# Minibinder mutations against a Williamsia nuclear transport factor 2 family protein

The target is a nuclear transport factor 2 family protein from Williamsia.

Target sequence: MSKTTSTDSPDVIADAMRRNVLEVFNTTDDVARRELVEALYAPDADFYDAEGSVSGHDAIDAKIRTLQLDAPGLTFTVAVEPAVIDDLGRVSWALGPDGGPAVVSGMDVGHVRAGRFTALYTFLDPR

Starting binder: MTHEEKLREIGKEINEAAEKKKDEKSEEEIEEYKNLAKVAQFGKLMLPYLDLEVYEQYYEELLQ

In silico complex, binder last:
């Protein structure tokens, strides 16, 4: 039921979705990114992408670093603002040069508890 | 020509244009060229999802 105190508010969930795109995925400094991962992901969180899944802060941070290196010099932005159903959020994002067009786009879906992801799924749009 | 080979050629052309134009353009404009050329370095995870047509069109517009 949407009125229970066990589920984060929609605003908390949307904020986590937005910050993951705008802060976690755009922060290339290893120390700063790791701090964001710890702030936004539960210690046992699962992260899913086209290659499968990883779990926990160490693996998630390494995965994000690998994705950043795989698309160097580009910026993630929010393309469609988050929507929330219960404890599940989604956000559509774009990746491209600053001020330029999206050369990759996709969508994230996340389960959020106590302001942190317990699971995150990242989908890449086909070209 | 493969998608990857085409992408690498575009990146080379952007870097060459940046060198030719460095005395004509601001540091910020040259940095934009260099950042755009980095798309040519997409790795295997992201490369299949790159919209090459959008990238090519943007590059062509930038050079006008």
């Amino acid at each position: 039921m949407s009125k229970t105190t066990s589920t984060d508010s929609p605003d908390v969930i949307a904020d986590a979705m937005r910050r993951n795109v705008l802060e976690v995925f755009n922060t290339t400094d290893d120390v700063a990114r790791r701090e964001l991962v710890e702030a936004l992901y539960a210690p046992d969180a699962d992260f899913y992408d086209a290659e499968g899944s990883v779990s926990g802060h160490d693996a998630i941070d390494a995965k994000i670093r690998t994705l950043q290196l795989d698309a160097p010099g580009l910026t993630f932005t929010v393309a469609v603002e988050p929507a929330v159903i219960d404890d599940l959020g989604r956000v559509s994002w774009a990746l491209g040069p600053d001020g330029g067009p999206a050369v990759v786009s996709g969508m994230d879906v996340g389960h959020v508890r106590a302001g942190r992801f317990t699971a995150l799924y990242t989908f890449l749009d086909p070209r | 020509m493969t998608h990857e080979e085409k992408l690498r050629e575009i990146g080379k052309e952007i870097n060459e244009a940046a060198e030719k134009k460095k005395d004509e353009k601001s540091e910020e404009e040259i940095e934009e060229y260099k950042n755009l050329a980095k798309v040519a370095q997409f790795g295997k995870l992201m490369l299949p999802y790159l919209d090459l047509e959008v990238y090519e069109q943007y590059y062509e517009e930038l050079l006008q």

Nothing here is measured in a lab: every structure and every outcome is a computed prediction.

## Round 1: E32M

Adding E32M to the binder should make binding much tighter. E32, in helix 2, has no steady target contact, whereas methionine rests against the target's P97, probably a good nonpolar match for the proline ring. Binder N35 also picks up target P72, and binder L36 reaches P97 and V103, although binder F42 loses its packing. This becomes the running best.

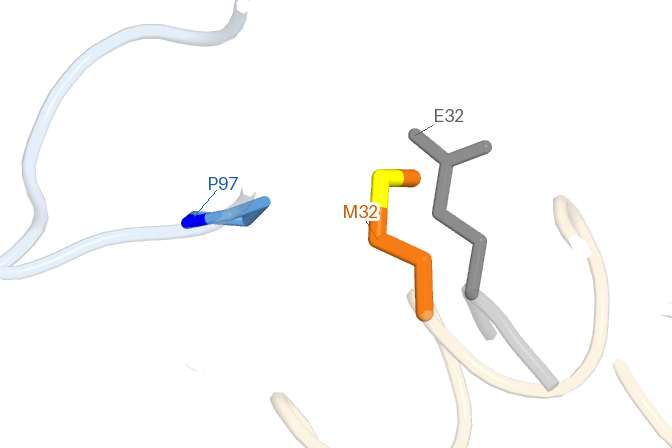
E32M beside target P97, with the old binder overlaid on the new pose, the old side chain gray, the new one orange and the target blue. Here and below, any dashes link polar atoms that lie close in one sampled model; some don't hold up in repeat predictions, and the text doesn't count them.

## Round 2: E53D

With E53D in place, predicted binding stays about level. Neither acid holds a target contact from this spot in helix 3, so length seems to matter little. The running best keeps E53.

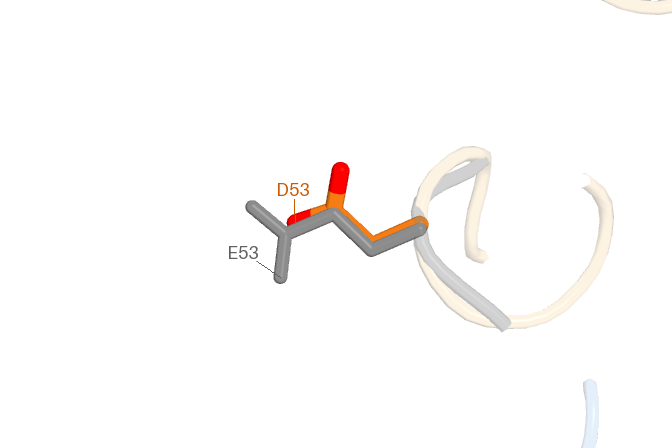
E53D, with no target residue close enough to draw.

## Round 3: L50W and Q57F

Introducing L50W and Q57F is expected to lower binding sharply. Binder loop residue L50 lies against target V103, while Q57 in helix 3 only grazes target P101. The variant cannot be placed reliably. Tryptophan may be too bulky here, but neither mutation is tested alone, and both are dropped.

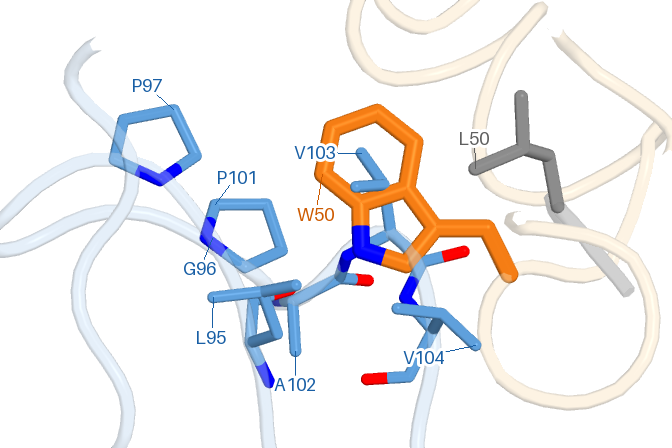
L50W overlaid on the earlier pose, near target L95, P97, V103 and V104.

## Round 4: M32K

Adding M32K should make binding much weaker. Methionine covers target P97, and the lysine variant has no trustworthy pose. Since glutamate and lysine both fare poorly, the position probably needs a nonpolar side chain rather than either charge. M32 stays.

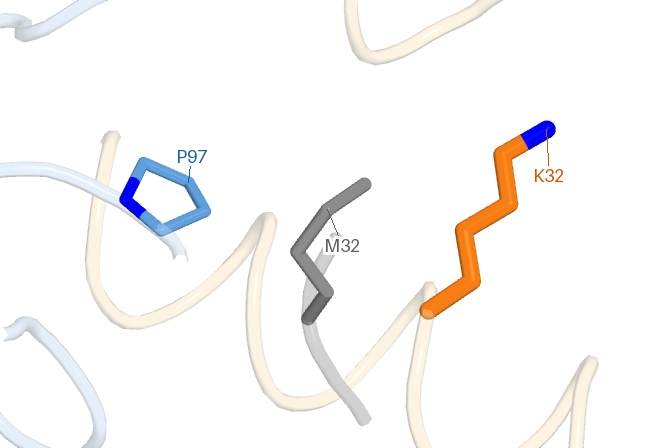
M32K overlaid on the earlier pose, beside target P97.

## Round 5: H3L

With H3L in place, predicted binding falls steeply. In the running best, H3 in helix 1 just brushes target R127, and leucine makes no lasting contact. So small a change does not explain the drop. H3 stays.

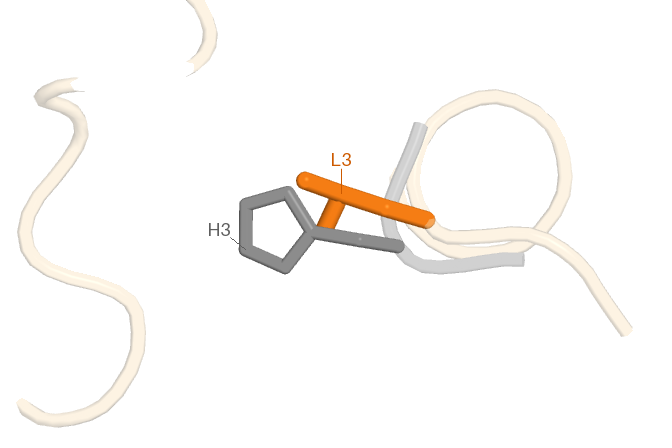
H3L, with the old binder overlaid on the new pose and no target residue in range.

## Round 6: L45F and M46F

Introducing L45F and M46F is predicted to raise binding. In the binder's loop, L45 touches target E51 and L124; F45 adds D49, A50 and L67. Binder M46 touches target A71 and L95; F46 adds L67, D70, V104 and L124. Both new residues make backbone hydrogen bonds to target D70.

The rings plausibly fill this partly hydrophobic surface more completely, though this round cannot divide the credit. Both join M32 in the running best.

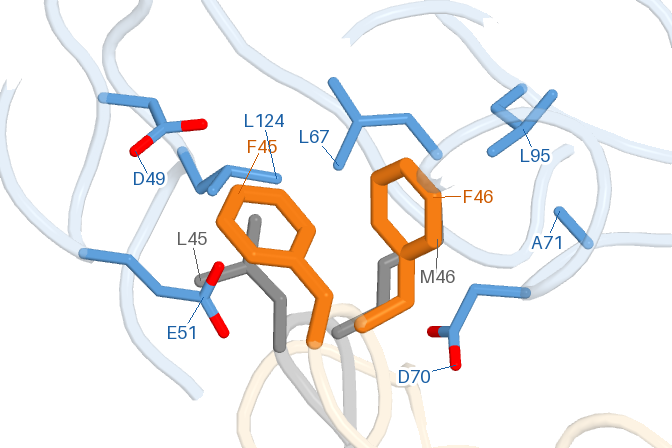
L45F and M46F among target D49, E51, L67, D70, A71, L95 and L124.

## Round 7: F45I

Adding F45I should make little difference to binding. Isoleucine gives up target D49, A50 and L124, but keeps E51, L67 and the backbone hydrogen bond to D70, which it also leans against. A ring therefore looks optional here. The running best retains F45.

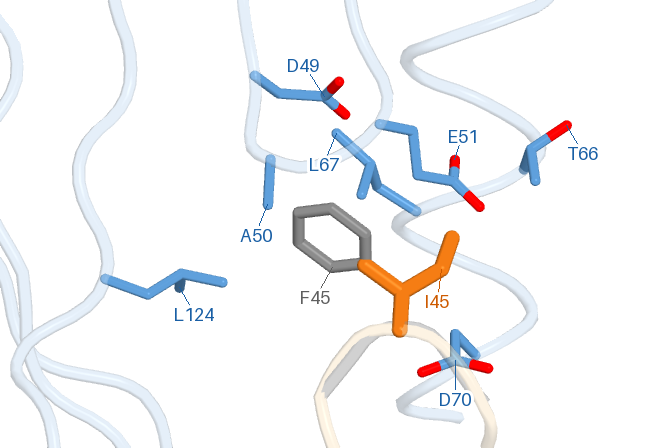
F45I near target D49, E51, L67, D70 and L124.

## Round 8: H3R and F45Y

With H3R and F45Y in place, modelled binding holds roughly steady. Binder R3 settles against target R127, which histidine only brushes. Binder Y45 hydrogen-bonds to target D49 and trades packing with A50 for D70. The new contacts bring no net gain, and neither mutation is kept.

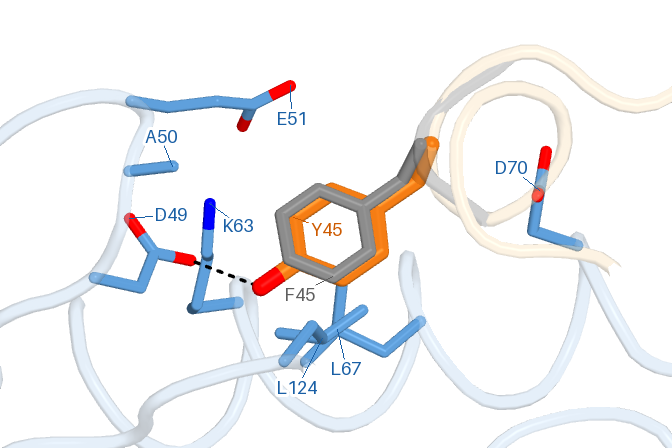
F45Y near target D49, E51, L67 and D70.

## Round 9: F46S and Y55E

Introducing F46S and Y55E is expected to lower binding greatly. Binder F46 sits among target L67, L95, V104 and L124, and Y55 in helix 3 covers target V103. No reliable pose emerges for the variant. Losing either ring to a polar side chain could be responsible, and both mutations are discarded.

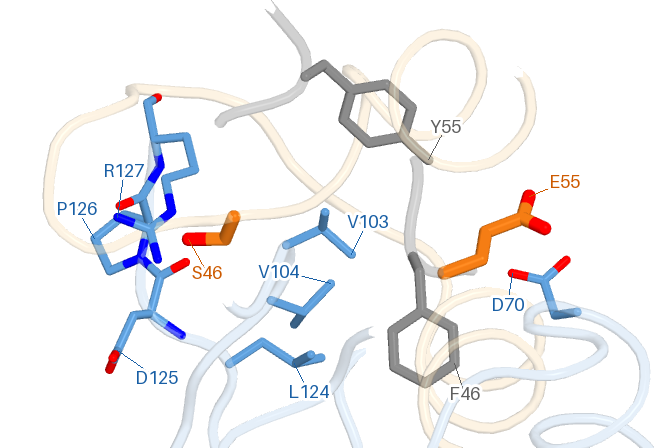
F46S and Y55E overlaid on the earlier pose, near target D70, V103, V104 and L124.

## Round 10: K38I and G43N

Adding K38I and G43N should weaken binding considerably. In helix 2, isoleucine touches target P72 as lysine does. In the loop, G43 scarcely meets target D70, whereas asparagine presses against it and hydrogen-bonds to its backbone. Meanwhile binder F46 loses target L67. The loop may need glycine's flexibility, but the two effects are not separated. Neither mutation is kept.

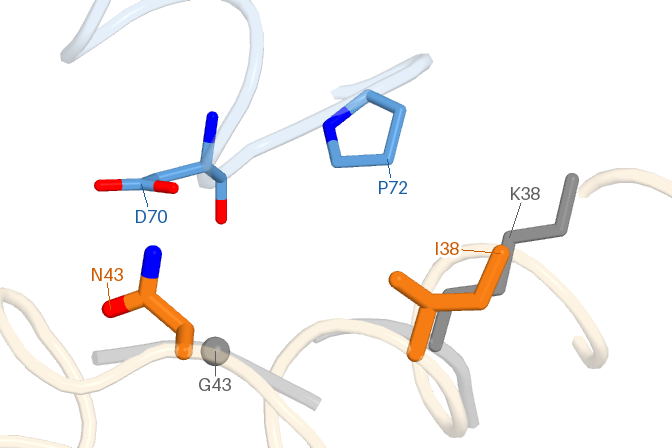
K38I and G43N with target D70 and P72.

## Round 11: F46K

With F46K in place, predicted binding falls sharply. Lysine abandons the ring's hydrophobic partners for a salt bridge with target E51, close to the like charge of target K63. Binder F45 also loses target D49 and its hydrogen bond to D70. The ion pair apparently cannot repay the lost packing, so F46 stays.

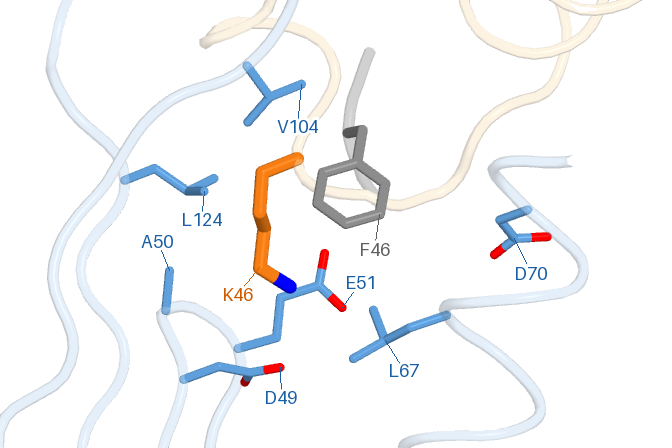
F46K near target E51, L67, D70, V104 and L124.

## Round 12: V54L and Y55E

Introducing V54L and Y55E is predicted to cut binding severely. Both original helix 3 residues touch target V103, and binder V54 also meets target P101. The variant has no dependable placement. Y55E now appears in two poor variants, hinting that a carboxylate suits this nonpolar patch badly, though each carries a second mutation. The running best is unchanged.

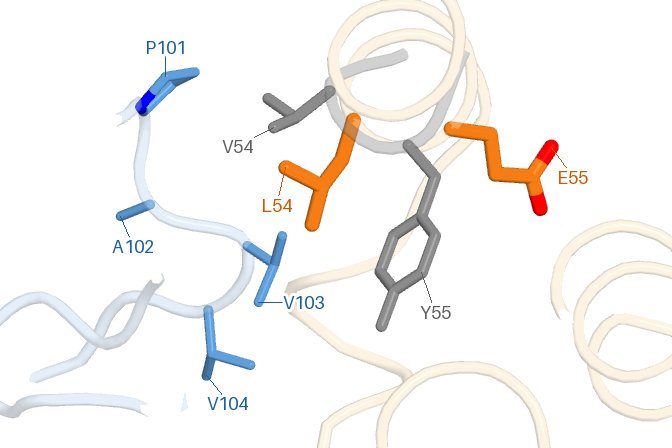
V54L and Y55E overlaid on the earlier pose, beside target P101 through V104.

## Round 13: N35I

Adding N35I should make binding far weaker. This helix 2 position switches from target P72 to G73, binder K38 also lets go of P72, and binder Y58 loses target V103. The branched side chain may nudge the helix out of place. N35 is retained.

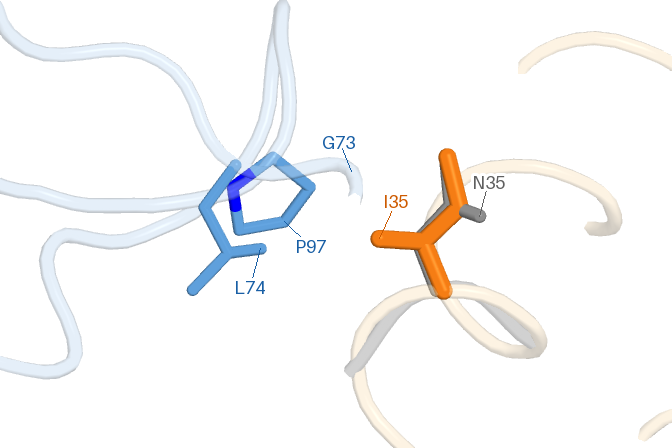
N35I near target G73, L74 and P97, with the old binder overlaid on the new pose.

## Round 14: E24S and F46L

With E24S and F46L in place, computed binding drops a long way. Position 24 in helix 1 has no steady target contact before or after. Leucine keeps only target V104 of the ring's partners, and binder L36 and Y58 lose target V103. F46L is the likelier cause, though it is not isolated. Neither is carried forward.

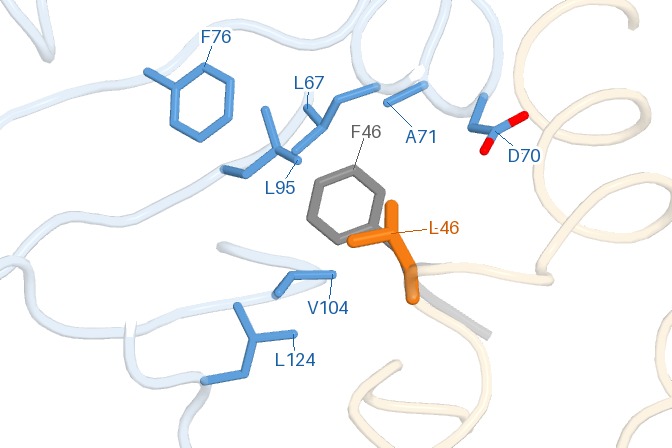
F46L among target L67, F76, L95, V104 and L124.

## Round 15: F45Y

Introducing F45Y alone is expected to leave binding essentially intact. Tyrosine again adds a hydrogen bond to target D49, while binder F46 loses target L67. The new bond may merely offset the cost of taking the hydroxyl out of water. F45 stays.

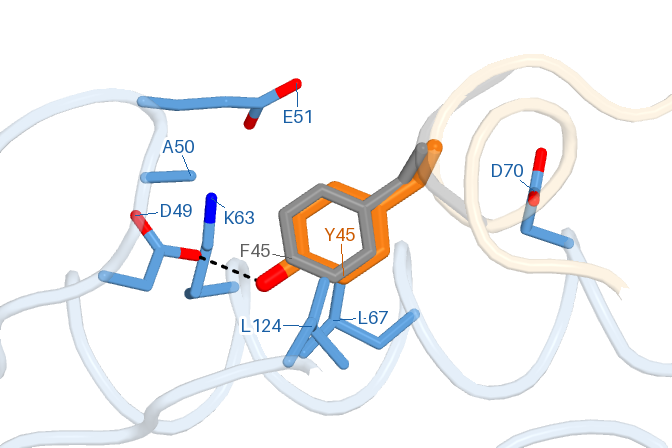
F45Y beside target D49, E51, L67 and L124.

## Round 16: D51Y

Adding D51Y should weaken binding greatly. Binder loop residue D51 makes a backbone-to-backbone hydrogen bond with target V103 and a salt bridge with target R127. Tyrosine holds no steady contact, the pose shifts, and binder L36, F45 and F46 each lose some packing. The aspartate seems to fix the loop's position and is retained.

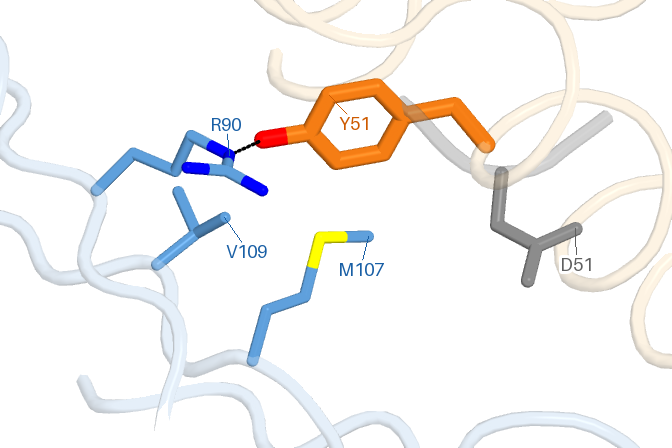
D51Y with target R90, M107 and V109, the old binder overlaid on the new pose.

## Round 17: F46G

With F46G in place, predicted binding falls heavily. Glycine keeps none of the ring's contacts. Binder F45 moves from target D49 and A50 to L95 and V104, and binder K44 loses its backbone hydrogen bond to target D70. A new backbone bond between binder P48 and target R127 apparently cannot compensate. F46 stays.

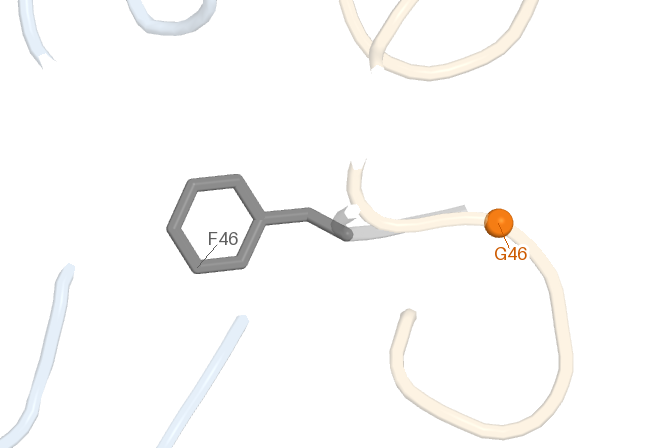
F46G, with the old binder overlaid on the new pose and no target residue near enough to draw.

## Round 18: G43H

Introducing G43H is predicted to lower binding steeply. Histidine leans on target D70, which glycine only grazes, but binder K44 and F45 lose their backbone hydrogen bonds to it, and binder K38 leaves target P72. As with asparagine, a side chain here may disturb the loop. G43 stays.

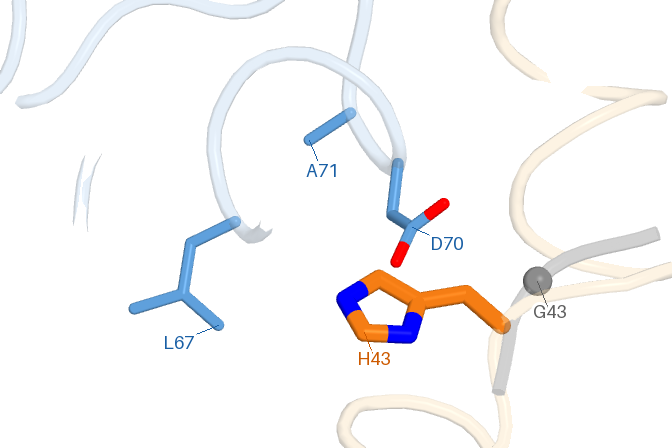
G43H beside target L67, D70 and A71.

## E32M, L45F and M46F together

The overall best is the round 6 design, which has a confidently modelled interface and is predicted to bind far better than the start.

Final binder: MTHEEKLREIGKEINEAAEKKKDEKSEEEIEMYKNLAKVAQFGKFFLPYLDLEVYEQYYEELLQ

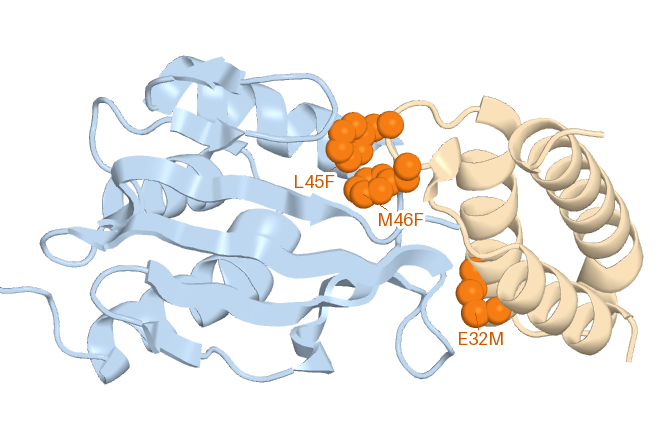
The final complex, target pale blue and binder pale orange, with the E32M, L45F and M46F side chains as orange spheres.

The predictions favor methionine at binder position 32, against target P97, and phenylalanine at 46, among target L67, L95, V104 and L124. Position 45 is more forgiving, with phenylalanine, isoleucine and tyrosine about equal. They also favor a binder loop that keeps G43, offers backbone hydrogen bonds to target D70, and places its own D51 against target V103 and R127. Binder N35 is preferred to isoleucine, and H3, for unclear reasons, to leucine. Binder L50, V54 and Y55 appear worth keeping as hydrophobic cover for target V103, though that evidence comes only from paired mutations.

The predictions argue against charge at binder positions 32 or 46, a smaller residue at 46, added bulk at 43, and trading the acid at 51 for a large ring.